# A nanobody against a putative gamma-glutamylcyclotransferase

The starting design is a nanobody that sits across two helical stretches of its target, a putative gamma-glutamylcyclotransferase from Actinomycetes, using all three CDRs and part of its framework. All structures and binding effects described here are computed, not measured.

Target: MSSSTSNLAATESGFSGRLGVLSSPPEPLFTYGTLMFPEVLQALLGRVPVSVEASVEGWRAVAIPDVSYPALVPGPGVARGRVLLDLRREDWPILDAYENTIYDLRPLDVTPTEHRAVAYVCPTSDGLTDVDWDRERFAAEELADFAPRCARWRELAFP

Starting nanobody: QVQLVESGGGLVQAGGSLRLSCAASGITDSIAFTGWYRQAPGKERELVAGIFIGSGLIYYADSVKGRFTISRDNAKNTVYLQMNSLKPEDTAVYYCAALSSRSSLTGYWGQGTQVTVSS

Computed backbone of the complex, before any changes:
């Protein structure tokens, strides 16, 4: 774990921007895409947070044209994923910088967790596919190259 | 193609000021972080100051806190570094960079601008 990440988190007077929706303490994060994978979490955070399986009704994780990660959009059915339970304040700036700037961070009612979780959701379905994101294909074909790219990226932004 | 062009470097007396600018063009990607790095001869490149675009969080290296100010003009796609109370140890090549989010996990770099602080 880099000590420079702790220095960024030392501006603990509160989060701003998109992270301003977070409570004190911050809600758990519901993940449905690349952040479900320990290799990605290890690369970004230097550790693998405790997580549990979870789902959210009325949402879908859909494929995005020409990229390997999904978007979470309203829709029929259930989006399956994992809730990260023990995120630290210093983890949030890293995860937020990693997530696409066009996404909203919104509270969602996840099952079976007792606490309201937040998730990065796409505010519009425009430009997205109607195809469920294939997490098994990502794990088999892309993850091994993707995780090292996360690590290299992390070192540049959070020395 | 993405290009980052630095300007504003030069020679300045200790205690003086310089303002660096970095104009970006050709950006088609979601940029998560933009900032300034520096590299002095024989030393590793270090992050000096940066802005996380989504959160608005600003980072400064300890060696420059209180003396340097980073800012960004979104309309002009330009990031600035105001450097005050300059010291000889600030002498370095200064590079601007833009780092994308997970959309590409790519770093875009300028060619660098020399800052020399004479005693």
């Amino acid at each position: 774990m880099s000590s420079s990440t702790s220095n960024l988190a030392a501006t603990e007077s509160g989060f701003s921007g998109r992270l301003g929706v977070l409570s004190s303490p911050p809600e758990p994060l519901f993940t449905y895409g690349t952040l479900m994978f320990p290799e990605v979490l290890q690369a970004l955070l230097g550790r693998v947070p405790v997580s549990v399986e979870a789902s959210v009704e009325g949402w879908r994780a859909v494929a995005i044209p020409d990229v390997s990660y999904p978007a979470l959009v309203p829709g029929p059915g259930v989006a399956r994923g994992r809730v990260l339970l023990d995120l630290r304040r210093e983890d949030w700036p890293i995860l937020d910088a990693y997530e696409n700037t066009i996404y909203d961070l919104r509270p969602l009612d996840v099952t079976p967790t007792e606490h309201r979780a937040v998730a990065y959701v796409c505010p519009t379905s425009d430009g997205l596919t109607d195809v469920d994101w294939d997490r098994e294909r990502f794990a088999a074909e892309e993850l091994a190259d993707f995780a090292p790219r996360c690590a290299r990226w992390r070192e540049l932004a959070f020395p | 193609q993405v290009q980052l062009v630095e300007s504003g470097g030069g020679l300045v007396q200790a205690g003086g000021s310089l303002r660096l600018s970095c104009a970006a063009s050709g950006i088609t990607d979601s940029i998560a972080f933009t900032g300034w790095y520096r590299q002095a001869p024989g030393k590793e490149r270090e992050l000096v100051a940066g802005i996380f675009i989504g959160s608005g969080l600003i980072y400064y290296a300890d060696s420059v806190k209180g003396r340097f100010t980073i800012s960004r003009d979104n309309a002009k796609n330009t990031v600035y570094l105001q450097m005050n109370s300059l010291k000889p140890e600030d002498t370095a090549v200064y590079y601007c960079a833009a780092l994308s989010s997970r959309s590409s996990l790519t770093g875009y770099w300028g060619q660098g601008t020399q800052v020399t602080v004479s005693s």

Numbering is sequential along each chain, not by an antibody scheme. In CDR3, L99 and L105 lie against the target's C-terminal helix, while R102 reaches target Y98 and E99 on the other stretch. CDR1 hydrogen-bonds through S30 to the target loop at N100 and T101, and CDR2 sets F52 and L57 against target A97 and P93, respectively. Framework residues Y37, L47 and W109 meet the target's last few residues.

## CDR3 and the target's tyrosines

The first variant, R102->K in CDR3, is predicted to bind more tightly. The arginine lies against target Y69 and Y98, pairs backbones with Y98 and forms a salt bridge with E99. Lysine keeps all of this, adds packing against target E99 and Y103, and hydrogen-bonds to Y103. Its smaller charged tip probably fits better among the rings. K102 is carried forward.

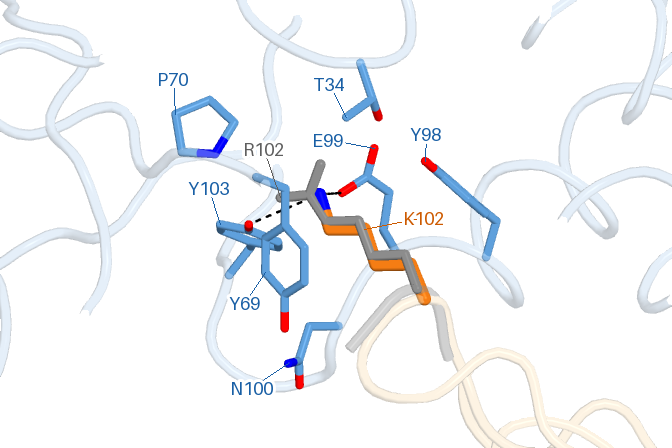
R102->K, with the old side chain in gray, the new one in orange and target residues, including Y69, Y98, E99 and Y103, in blue. The close-ups each come from a single predicted structure, whose polar contacts are dashed; a bond that most other predictions lack is treated as absent in the text.

Next door, S101->N is predicted to be tolerated, with no real gain. Serine only grazes target A97 through N100. Asparagine rests against target E99, but this seems to add little, and serine stays.

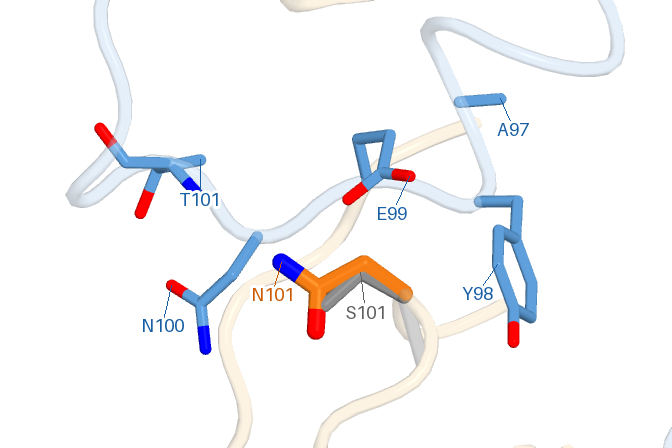
S101->N beside target A97, Y98, E99 and N100.

With K102->L, the modelled interaction gets weaker. Leucine keeps the backbone bond to target Y98, still packs among the aromatics and reaches F146, but the pose shifts. It can make neither the salt bridge to target E99 nor the hydrogen bond to Y103, which suggests that hydrophobic packing alone is not enough here.

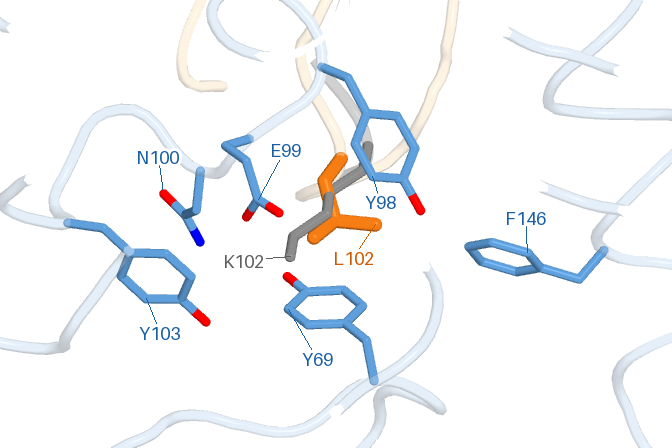
K102->L among target Y69, Y98, E99, Y103 and F146.

## CDR2, CDR3 and the target helices

S55->N + L99->K + K102->Y comes out far behind in the prediction. In the best design so far, S55 in CDR2 touches target S16 and L19, and L99 packs against target L156 and A157. The variant puts a charge on that hydrophobic patch and removes the one facing target E99. Either could hurt, but the model finds no reliable placement, so the changes cannot be judged separately.

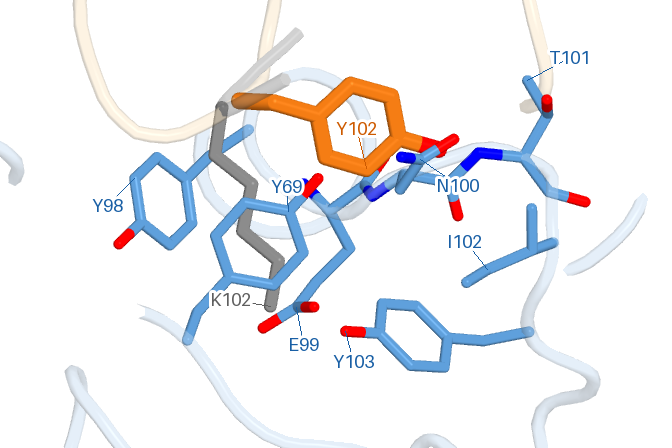
K102->Y near target Y69, Y98, E99 and Y103, with the variant laid onto the earlier design's pose.

L57->G + L105->V is predicted to be very damaging. L57 in CDR2 covers target P93, and L105 in CDR3 nestles among target Y98, F146, R149, C150 and W153. Both replacements remove hydrophobic bulk, plausibly loosening the nanobody at separate sites, though the resulting pose is too uncertain to read.

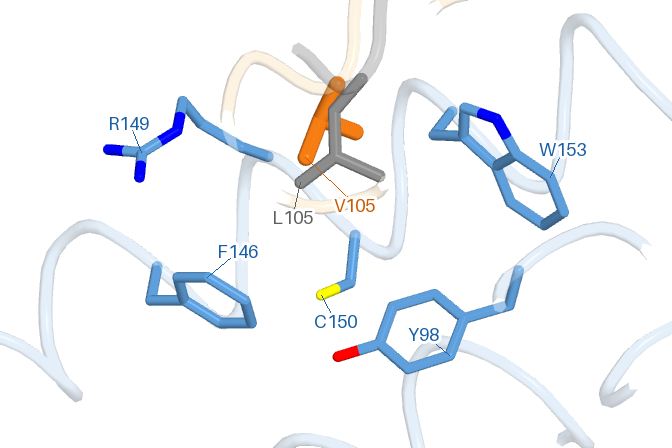
L105->V with target Y98, F146, R149, C150 and W153.

The variant L57->A + L99->A + K102->R is predicted to bind much worse. Binder A57 loses hold of target P93, and binder A99 keeps target L156 but not A157. Arginine retains the salt bridge while giving up target Y103. Since the starting design accommodates that arginine, I suspect the shortened leucines add to the cost, but neither is tested alone.

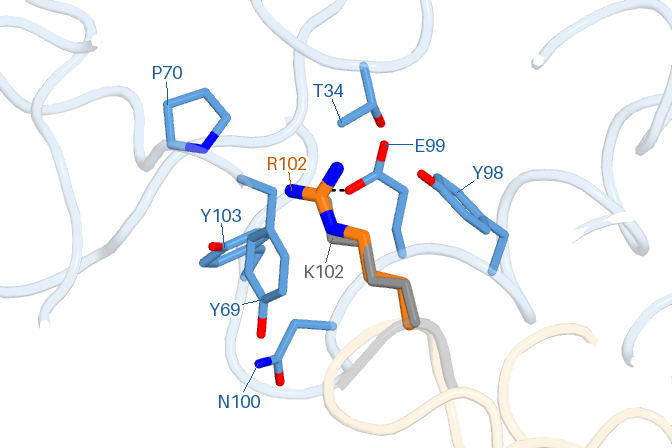
K102->R beside target Y69, Y98, E99 and Y103.

L105->V on its own is predicted to bind far more weakly. Of the target residues surrounding the leucine, valine holds only R149. The pose shifts, and binder K102 loses its hydrogen bond to target Y103. Valine is shorter and branches close to the backbone, so it probably cannot reach into the aromatic pocket. This change could by itself explain the earlier result with L57->G.

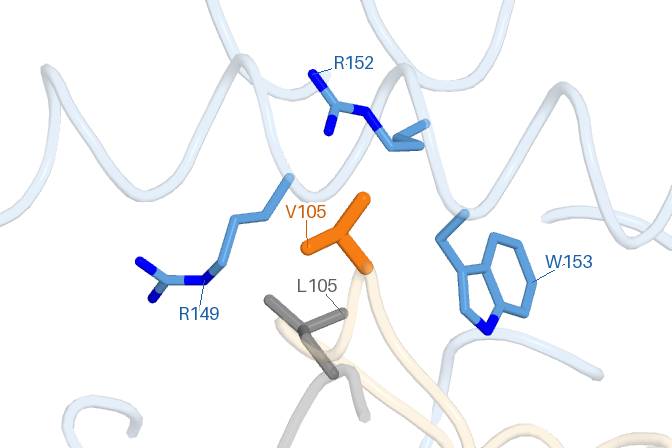
L105->V near target R149, R152 and W153, with the old binder laid onto the new pose.

## The target's N100 loop and the CDR2 face

For S30->N + T106->P, the modelled interaction gets much weaker. In CDR1, serine's hydrogen bond to target T101 gives way to a glancing asparagine contact. In CDR3, threonine only brushes target W153, and proline makes no lasting contact. The pose moves, separating binder K102 from target Y103 and binder L105 from target Y98. Proline may distort the backbone beside L105, although the pair leaves the cause open.

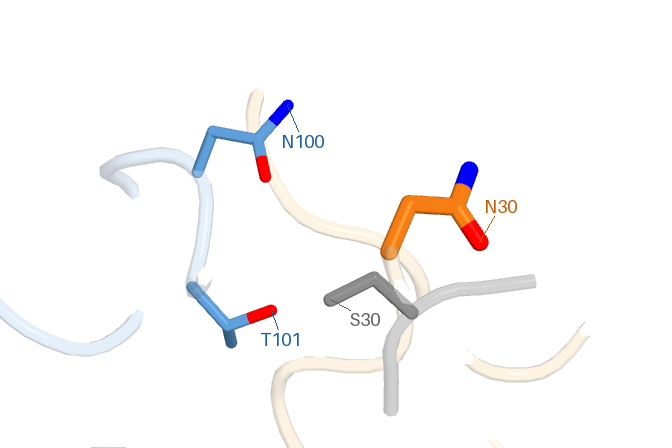
S30->N next to target N100 and T101.

S55->Y + K102->L is predicted to bind much more weakly. In CDR2, tyrosine keeps serine's contacts with target S16 and L19 and adds F15 and P93, while leucine again forfeits the polar bonds to target E99 and Y103. The drop exceeds that for K102->L alone, so the tyrosine appears to cost something too. Its contacts do not explain why.

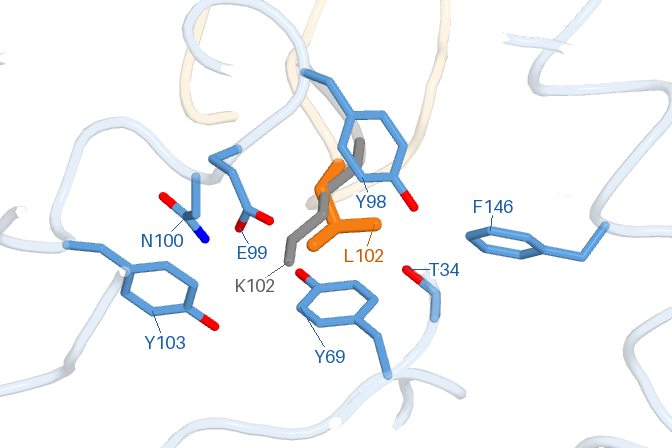
K102->L with target Y69, Y98, E99, Y103 and F146.

S30->N + F52->Y + G54->S comes out ahead in the prediction. This time binder N30 packs against and hydrogen-bonds to both target N100 and T101. In CDR2, Y52 gives up phenylalanine's packing on target P93 and A97, keeps F158, and gains a hydrogen bond to the backbone of A157. Where glycine hardly engages, binder S54 bonds to target R18 and D96, and neighbouring S55 also bonds to D96.

Well-placed polar groups are the likely source of the gain, though no single change can claim it. All three are carried forward. The presence of N30 here also strengthens the suspicion against the earlier proline.

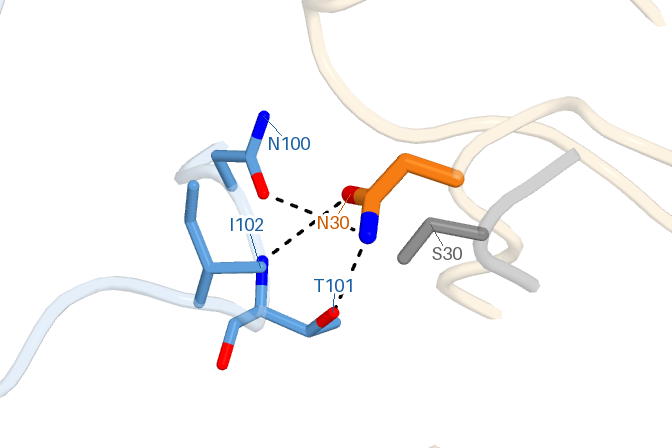
S30->N against target N100, T101 and I102.

## CDR3 and the surrounding surface

S101->G + G107->D, both in CDR3, is predicted to be advantageous. Like serine, binder G101 only skims the target. G107 has no stable contact, whereas aspartate forms a salt bridge with target R152 and leans on L156. CDR1 also resettles, with binder N30 trading its previous bonds for one from its backbone to target N100. The new charge pair is the obvious explanation, but glycine's flexibility may contribute. Both changes join the best design so far.

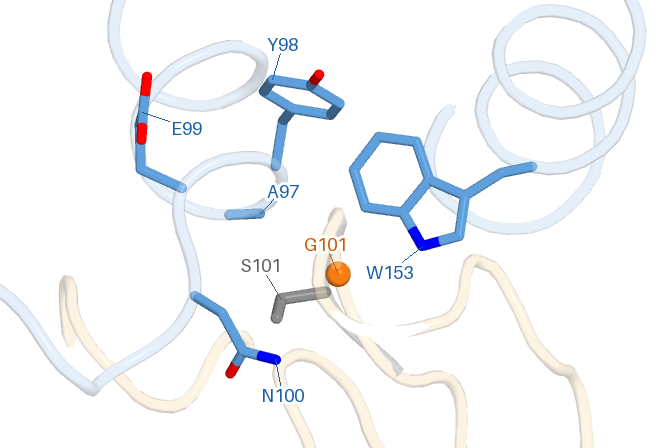
S101->G near target A97, Y98, N100 and W153.

L57->M + K102->F + L105->H falls far behind in the prediction. Methionine keeps target P93 but not leucine's contacts with T5 and L8. Phenylalanine packs against target Y98 and F146 without lysine's salt bridge, and histidine leaves the pocket, merely grazing target R149. The pose shifts. Both CDR3 losses echo the single changes at those positions, so an aromatic ring seems no ready substitute at either.

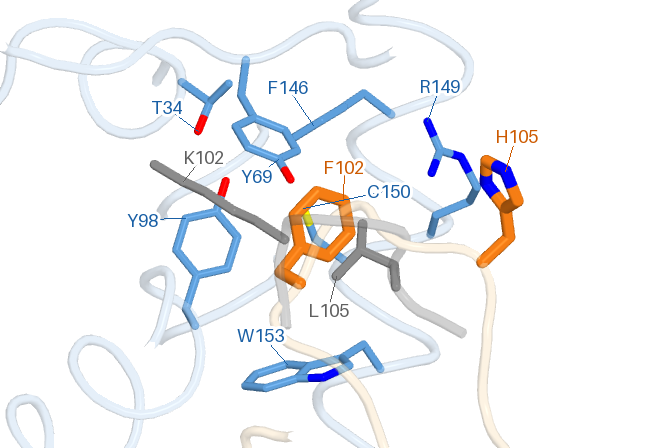
K102->F + L105->H with target Y69, Y98, F146, R149 and W153.

In CDR1, T34->M leaves predicted binding about the same. Neither side chain makes a persistent contact with the target, so the extra hydrophobic surface apparently has nothing to meet. Threonine is retained.

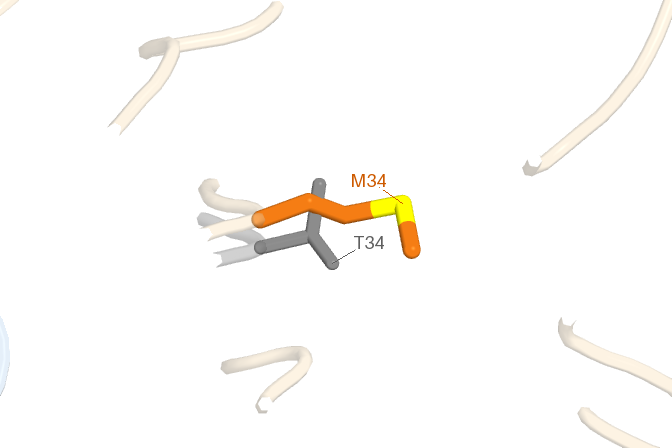
T34->M, with no target residue close enough to be drawn.

L105->R is predicted to bind worse. Arginine abandons the leucine's pocket and only brushes target D66 and V67, while binder S100 loses its bond to target W153. A charged side chain is presumably unwelcome between those aromatics and beside target R149. Why the penalty is milder than for valine is unclear from the contacts.

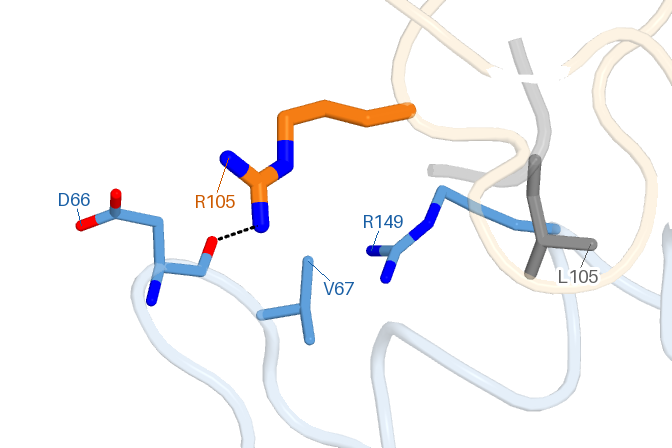
L105->R near target D66, V67 and R149, with the old binder laid onto the new pose.

## The target's N-terminal region and the neighbouring loops

G56->R + L57->D in CDR2 makes no appreciable difference in the prediction. Arginine lies against target G17, where glycine has only fleeting contacts nearby. Aspartate exchanges leucine's packing on target T5, L8 and P93 for a hydrogen bond to S16. The new contacts may offset the lost ones, or this edge may simply be forgiving. Neither change is kept.

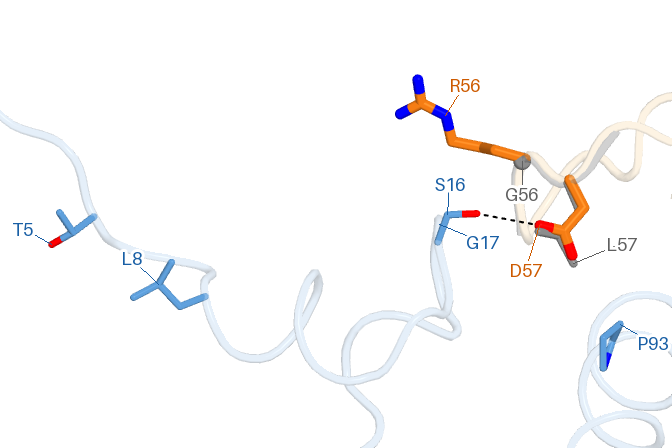
G56->R + L57->D with target T5, L8, S16, G17 and P93.

With I58->M + L105->P, the modelled interaction gets weaker. CDR2 position 58 is peripheral either way, skimming target L8 before and T5 after. Proline keeps only target R149 from the leucine's pocket, making it the likelier cause, in line with the other replacements at 105.

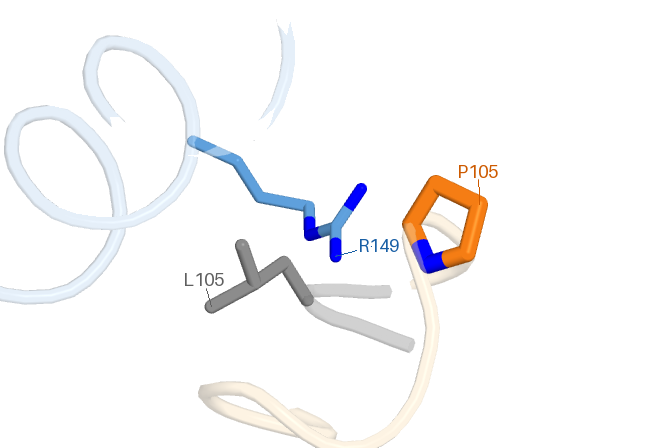
L105->P beside target R149, with the old binder laid onto the new pose.

S54->Q in CDR2 is predicted to be damaging. Serine pairs backbones with target R18 and hydrogen-bonds to R18 and D96, while glutamine only packs against R18. Binder A32 and I53 lose their packing as well. Glutamine is polar too, so length is probably the problem: serine holds its hydroxyl close to the backbone, where these partners can reach it.

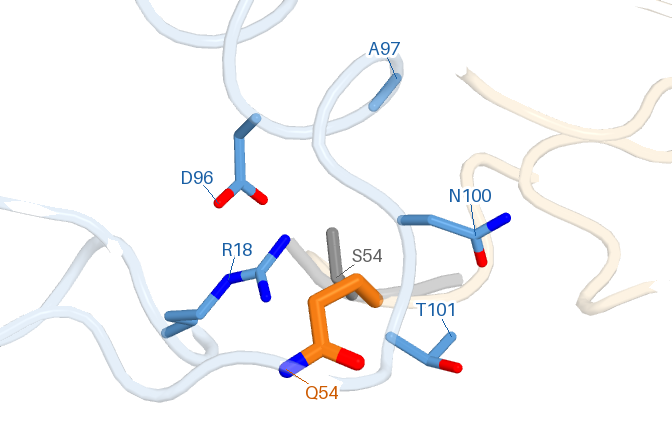
S54->Q near target R18, D96 and A97.

D29->S + N30->L + S103->T comes out level in the prediction. In CDR1, binder S29 gains a backbone bond to target T101, where aspartate has no lasting contact. Binder L30 keeps the backbone bond to target N100 but loses packing on I102. In CDR3, threonine preserves serine's contacts with target Y69 and N100 and picks up I102. These exchanges seem to balance, and none is adopted.

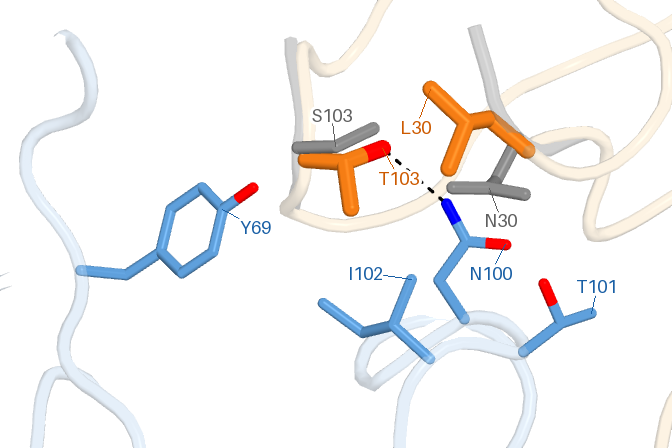
N30->L + S103->T with target Y69, N100, T101 and I102.

## The complex as a whole

The best design overall carries S30->N + F52->Y + G54->S + S101->G + R102->K + G107->D. It is predicted to bind far better than the starting nanobody, and its interface is modelled with confidence.

Final nanobody: QVQLVESGGGLVQAGGSLRLSCAASGITDNIAFTGWYRQAPGKERELVAGIYISSGLIYYADSVKGRFTISRDNAKNTVYLQMNSLKPEDTAVYYCAALSGKSSLTDYWGQGTQVTVSS

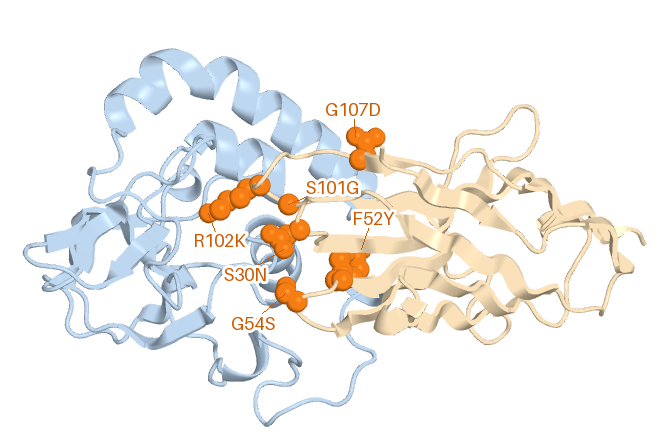
The final complex, with the target in pale blue, the binder in pale orange and the side chains that differ from the start as orange spheres.

## What this target wants

The predictions favor a CDR3 that combines a hydrophobic anchor with matched charges. Binder position 105 prefers leucine, filling the pocket formed by target Y98, F146, R149, C150 and W153. Position 102 prefers lysine, which packs among the target's tyrosines while reaching E99 and Y103. Aspartate at binder 107, opposite target R152, is favored in combination with glycine at 101. Binder L99 and the framework cover the target's L156 to P159 stretch, though their individual contributions are not isolated.

In CDR2, the predictions favor a short hydrogen-bonding side chain, serine, at 54, between target R18 and D96. Tyrosine at binder 52 bonds to the backbone of target A157, but is supported only as part of a group. Binder positions 29, 30, 34, 56, 57, 101 and 103 show some latitude.

The modelled results argue against shorter, charged or ring-shaped replacements at binder 105, uncharged ones at 102, and a longer side chain at 54. With less certainty, they also discourage tyrosine at 55, proline at 106, and shrinking or charging L99.